Designing an antibody Fv against arsenate reductase

The target is arsenate reductase from Pseudomonadota: MVSMYGTPNCDTIKKARVWLELHDISYAFHNYKKEAMDAGLLHGWCKQVGWERLLNRRGLTWRKLADAQKQDVDLDKAVVLMCEYPSMIKRPVLLVDGHIEVGFSEQAYAGLFD

The starting Fv, with its heavy and light chains each numbered sequentially: VH: QVQLVQSGAEVKKPGASVKVSCKGSGYNFKYNIMHWVRQAPGQRLEWIGEISPQDGVAKYNQKFKGRVTLTVDISASTAYMELSSLRSEDTAVYYCARLPVLRDEPRYREIWGQGTLVTVSS VL: DVVMTQSPLSLPVTPGEPASISCRSSQSLVNDIGLNTLNWYLQKPGQSPQLLIYGATYRASGVPDRFSGSGSGTDFTLKISRVEAEDVGVYYCMQKREYPHTFGQGTKVEIK

Predicted structure:
Amino acid sequence: MVSMYGTPNCDTIKKARVWLELHDISYAFHNYKKEAMDAGLLHGWCKQVGWERLLNRRGLTWRKLADAQKQDVDLDKAVVLMCEYPSMIKRPVLLVDGHIEVGFSEQAYAGLFD
Amino acid sequence: QVQLVQSGAEVKKPGASVKVSCKGSGYNFKYNIMHWVRQAPGQRLEWIGEISPQDGVAKYNQKFKGRVTLTVDISASTAYMELSSLRSEDTAVYYCARLPVLRDEPRYREIWGQGTLVTVSS
Amino acid sequence: DVVMTQSPLSLPVTPGEPASISCRSSQSLVNDIGLNTLNWYLQKPGQSPQLLIYGATYRASGVPDRFSGSGSGTDFTLKISRVEAEDVGVYYCMQKREYPHTFGQGTKVEIK
């Protein structure tokens, strides 16, 4: 099952969805803001790609966190932060047969379906 | 090379069923939606439905009122279209098609099967 | 169902001259992510249809650059800048915005 997670109003999400639609690839879209993000799912993603690739530490939500929340982040703490603040989950996240692709580029996506 | 090869022509009586096969080769069968389209003699192309091989989920033209069933066998890289309760107006050439091409694969092309003539007559 | 209306239905052409085919839909073909979900096909005599244009403007692999697609929303155009003898056949537009996907009536292009 091809599944994409993210927010529908993001330009990068729109580009990724256009690419899949033009290539007639069926996928399910999951909106971070409408779906309660499952800690087990995020834990599994972090085990495969590392929490550092998934946790967005460049946005306003991260900057507003207390210093204690930002210190000594590990997998478990990253999952808790992402469940509480879905806006800190990087986007898109594309799942293709157990492979987890974070971000979008045409080159990376073309390689996923060969 | 990418190809879609369909089963041979069929002659059926009204009320019977037909199952057309479409074997894909030369590409990763499971990710691309497979479309089914028919063309009665002298008529426009008519979309029957589509199936996602990944999850077996199909979408149908309701014109066929549940008479059509689309399935896949991923291990055989084959899609099937079954049309039941055949009528004389179902006489047509039936096509399977994989429509999009991957941008980075110059050997991939839009591919239609060769067509399968189904003739329904008394 | 979305109705697709092509014009003209018959288009006799002289080789080397341009040709233009119109396709109109009964509702907008723009999807939720801004893609015009319209394809163009050519069915040459005795052959299966072949995809020419997808997403209203994207040329399929192997299709000569004399073919171009344009338009948005409900009005779409296929242009052939210089018609060749091999371009004869029936051209169809197809929408993929709504289920069922629907085709236009076809435009028969032939050499006069």

Every structure and outcome here is computed by a predictive model, and none is measured.

Is binding impaired by heavy E105L, in CDR-H3?

Prediction: No, it is preserved. Heavy Glu105 has no lasting contact with the target, whereas leucine rests against target Ala110. Heavy Tyr108 also gains contact with target Phe113, but heavy Asn28 loses its hydrogen bond to the backbone of target Asp114, and heavy Asp55 leaves target Met1. The gains and losses may cancel. The starting design remains the running best.

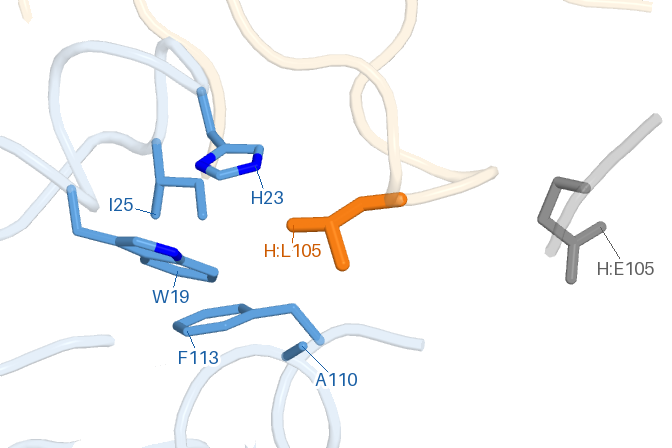
Heavy E105L, with the old side chain in gray, the new one in orange, and target Trp19, His23, Ile25, Ala110 and Phe113 in blue. Only one of the repeated predictions is pictured each time, with dashes for its possible hydrogen bonds; the discussion ignores those that don't recur across predictions.

Does the design with light L35I, in CDR-L1, still hold onto the target as well as before?

Prediction: Yes, about as well. Both side chains lie against target Leu22, which seems to accept either hydrophobic shape. Elsewhere, heavy Ser52 and Gln54 gain hydrogen bonds to target Ser26, while heavy Asn32 loses its bond to the backbone of target His23. The replacement is not kept.

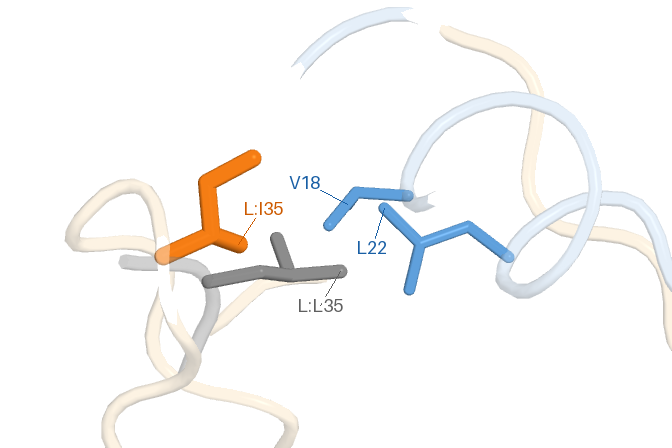
Light L35I beside target Val18 and Leu22.

What impact does light I33E, in CDR-L1, have on binding strength?

Prediction: Binding strength decreases sharply. Light Ile33 sits against Arg17, Val18 and Glu21 on a target helix. With glutamate, the binder cannot be placed reliably, so its new contacts are unknown. A plausible cause is the arrival of a negative charge beside target Glu21. Isoleucine stays.

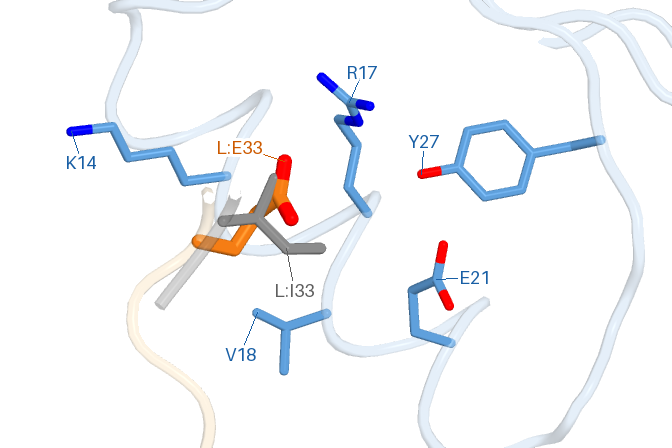
Light I33E with target Lys14, Arg17, Val18, Glu21 and Tyr27.

What is the expected binding outcome of heavy Y108V, in CDR-H3?

Prediction: Probably much improved binding. Heavy Tyr108 only grazes target Asp114, while valine settles against target Leu22 and His23. Nearby, heavy Leu99 gains contact with target His23, and heavy Val101 with target Trp19 and Ala110, although heavy Asp55 leaves target Met1. The compact, branched side chain may let the whole loop fit more closely against the target's helices. This design becomes the running best.

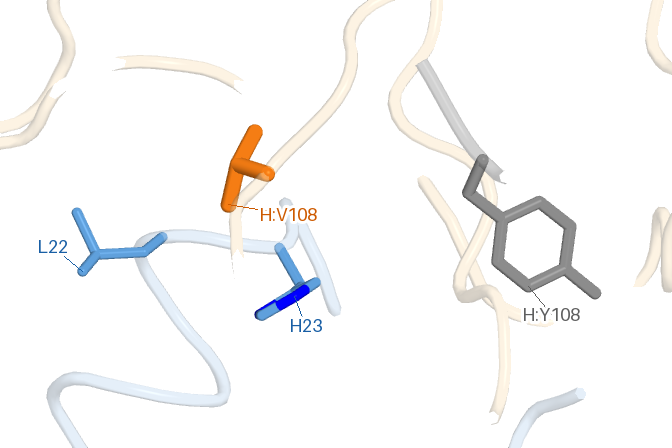
Heavy Y108V beside target Leu22 and His23.

Suppose heavy N32D were present in CDR-H1. Would this Fv become a poorer binder?

Prediction: Yes, a far poorer one. Heavy Asn32 hydrogen bonds to the backbone of target His23, and the aspartate design yields no trustworthy arrangement of the complex to compare. Aspartate has nearly the same shape but lacks the amide that donates hydrogen bonds, and it would bring negative charge near target Asp24. Either could explain the loss. The running best keeps asparagine.

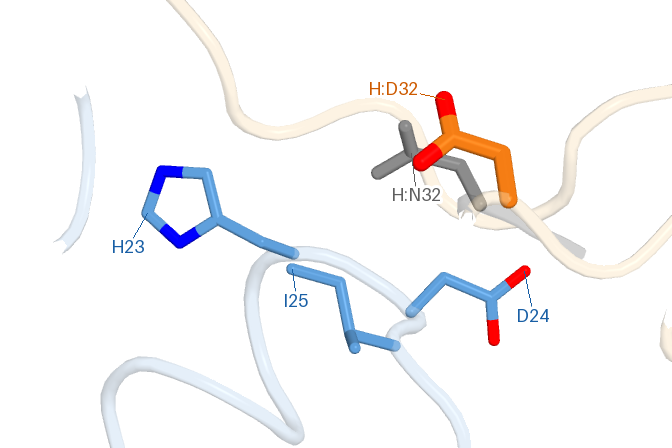
Heavy N32D with target His23, Asp24 and Ile25.

Is binding impaired by heavy L99A, in CDR-H3?

Prediction: Not at all; it is enhanced. Heavy Leu99 presses against target His23 and Asp24, while alanine only brushes His23. The contacts alone do not explain the gain, though less bulk might ease crowding beside the charged Asp24. The running best now carries heavy L99A+Y108V.

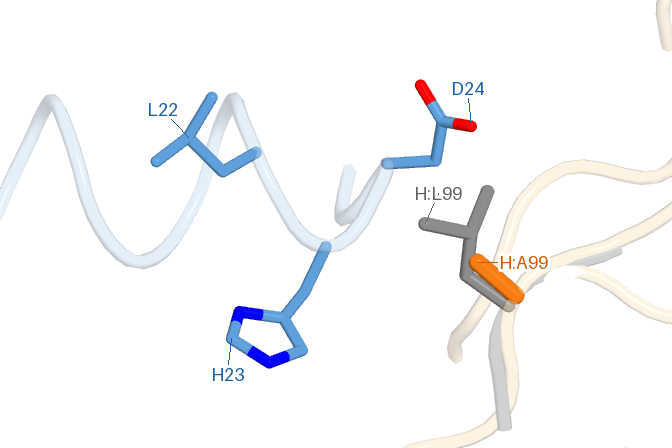
Heavy L99A with target Leu22, His23 and Asp24.

Does the design with heavy K30V, in CDR-H1, hold onto the target as well as the running best?

Prediction: Yes, about as well. Heavy Lys30 forms a salt bridge with target Asp97, and valine finds no consistent partner. The bridge apparently contributes little, as often happens when water competes for both charges. The running best is unchanged.

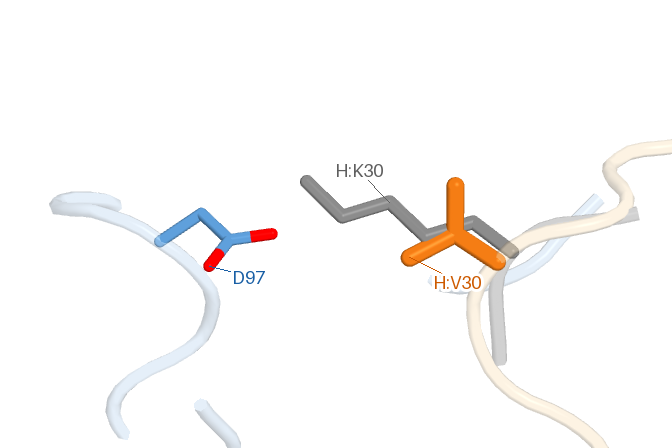
Heavy K30V with target Asp97.

How does heavy N32Y, in CDR-H1, affect binding strength?

Prediction: Binding strength decreases. Tyrosine reaches target Ile25 and Phe113 and hydrogen bonds to the Phe113 backbone, but asparagine's bond to the backbone of target His23 is gone. Since aspartate also does worse, this position seems to suit a small, neutral amide, and new contacts need not make up for its removal. The replacement is dropped.

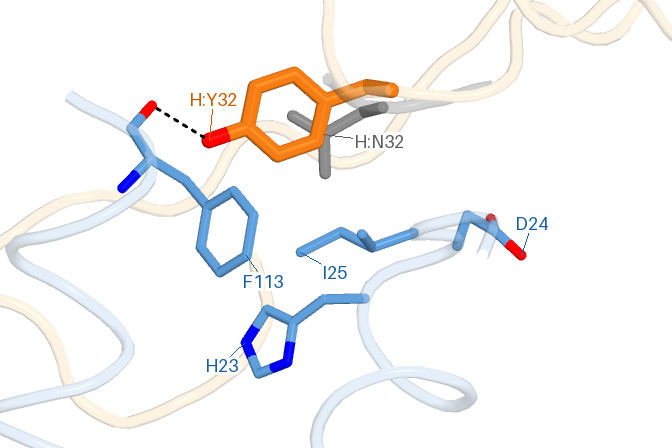
Heavy N32Y with target His23, Asp24, Ile25 and Phe113.

What binding outcome is expected from heavy P100V, in CDR-H3?

Prediction: Probably improved binding. In the running best, heavy Pro100 makes no persistent contact, and valine itself only skims target His23. Its neighbors gain more: heavy Ala99 now rests on target His23, and heavy Val101 extends to target Asp114. Removing proline's ring may free the backbone to seat them better. The replacement joins the running best.

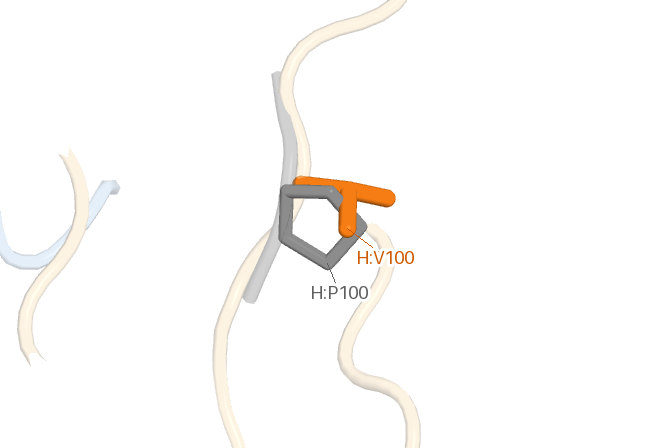
Heavy P100V, with no target residue near enough to be drawn.

Suppose CDR-H3 carried heavy V101T. Would the design become a poorer binder?

Prediction: No, about as good as before. Heavy Val101 nestles among target Trp19, His23, Ala110, Phe113 and Asp114. Threonine, similar in shape, keeps all but Asp114 and adds a hydrogen bond to His23. Heavy Asn28 and Arg103 also gain contacts near the target's C-terminus. The cost of burying a hydroxyl may offset these additions. Valine stays.

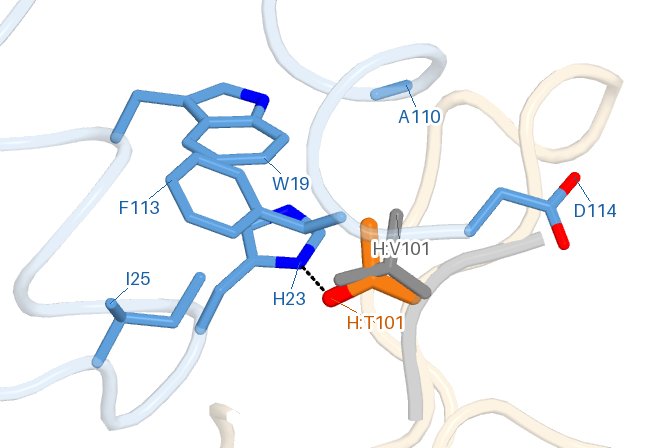
Heavy V101T among target Trp19, His23, Ile25, Ala110, Phe113 and Asp114.

Is binding impaired by heavy R103H, in CDR-H3?

Prediction: No, it is preserved. Heavy Arg103 lies against target Asp114 and forms a salt bridge with it. Histidine stays against the same residue and hydrogen bonds to it through both side chain and backbone, apparently an even trade. The running best retains arginine.

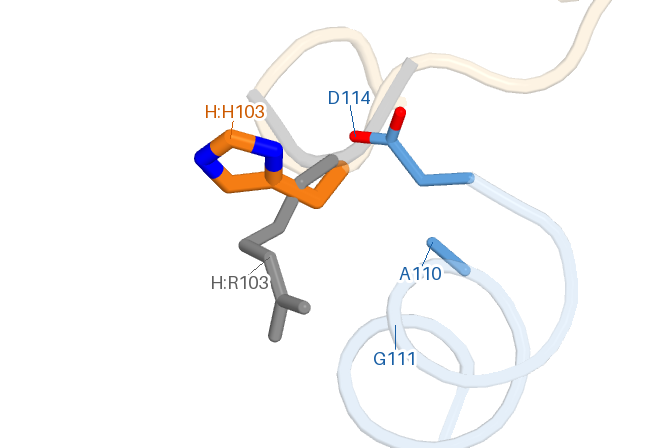
Heavy R103H with target Ala110, Gly111 and Asp114.

With light I33N in CDR-L1, does the Fv still hold onto the target as well as before?

Prediction: Yes, about as well. Asparagine keeps isoleucine's contact with target Arg17 and exchanges its packing against target Val18 and Glu21 for a hydrogen bond to Glu21. Light Leu35 picks up target Val18. A polar side chain is therefore tolerated, which suggests that glutamate's problem here is its charge. The replacement is not carried forward.

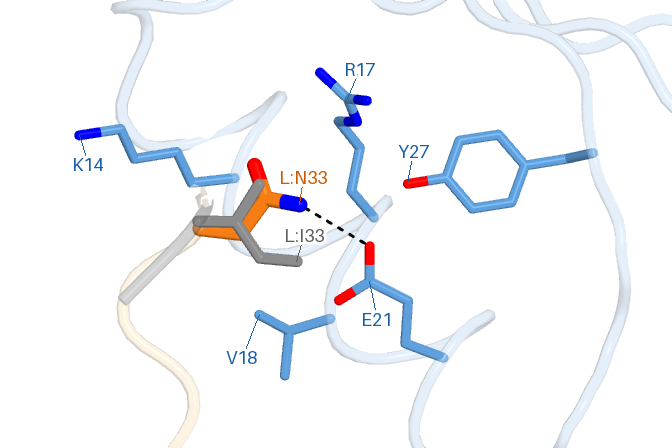
Light I33N with target Lys14, Arg17, Val18, Glu21 and Tyr27.

What does heavy R103K, in CDR-H3, do to binding strength?

Prediction: Binding strength is essentially unaffected. Lysine still touches target Asp114 but lacks arginine's salt bridge. Together with the histidine design, this suggests that the bridge is dispensable. The running best stands.

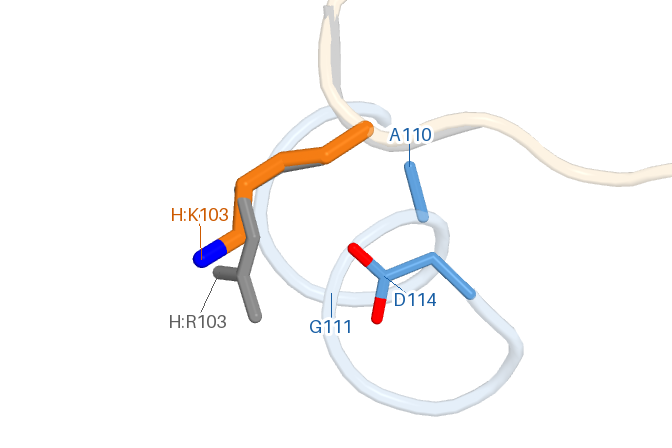
Heavy R103K with target Ala110, Gly111 and Asp114.

What is the expected binding outcome of heavy Y31F, in CDR-H1?

Prediction: Probably unchanged binding. Both rings lie against target Val2, Ile25, Val96, Asp97 and Phe113, and only tyrosine's hydrogen bond to Asp97 disappears. On this largely hydrophobic patch, the ring likely matters more than the hydroxyl. Tyrosine stays.

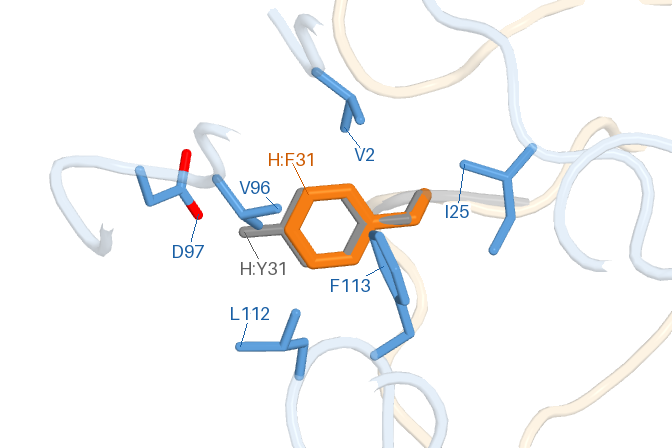
Heavy Y31F among target Val2, Ile25, Val96, Asp97, Leu112 and Phe113.

The best design overall carries heavy L99A+P100V+Y108V. Its interface is modelled with confidence, and it is predicted to bind far better than the start.

Its sequence is: VH: QVQLVQSGAEVKKPGASVKVSCKGSGYNFKYNIMHWVRQAPGQRLEWIGEISPQDGVAKYNQKFKGRVTLTVDISASTAYMELSSLRSEDTAVYYCARAVVLRDEPRVREIWGQGTLVTVSS VL: DVVMTQSPLSLPVTPGEPASISCRSSQSLVNDIGLNTLNWYLQKPGQSPQLLIYGATYRASGVPDRFSGSGSGTDFTLKISRVEAEDVGVYYCMQKREYPHTFGQGTKVEIK

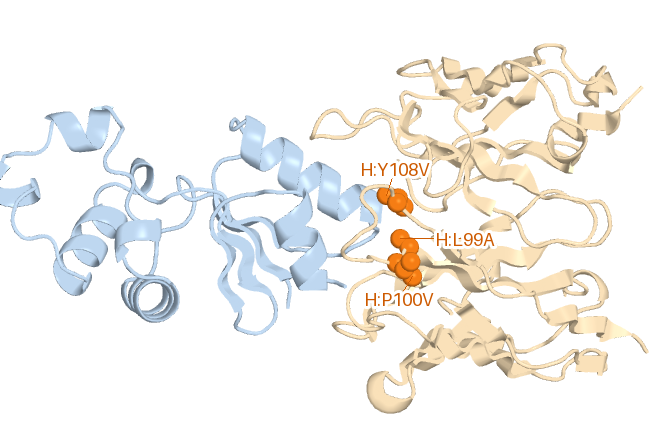
The whole final complex, with the target in pale blue, the binder in pale orange and the side chains that differ from the start as orange spheres.

Against this target, the predictions favor a CDR-H3 with compact side chains around target Trp19, Leu22 and His23. Alanine at heavy 99 and valine at heavy 100 and 108 each improve predicted binding, and either valine or threonine suits heavy 101. In CDR-H1, they favor asparagine at heavy 32, bonded to the backbone of target His23, and accept tyrosine or phenylalanine at heavy 31. Along the target helix, light 33 can be isoleucine or asparagine, and light 35 leucine or isoleucine.

The modelled interface also has heavy Ile33, heavy His35 and light Lys96 engaging target Asp24, and light Tyr54 and Tyr58 covering target Leu22, although no replacement tests their importance. The salt bridges from heavy 30 and 103 appear optional. The predictions argue against negative charge at light 33 or heavy 32, near target Glu21 and Asp24, against a bulky tyrosine at heavy 32 or 108, and against judging a replacement only by the contacts it adds.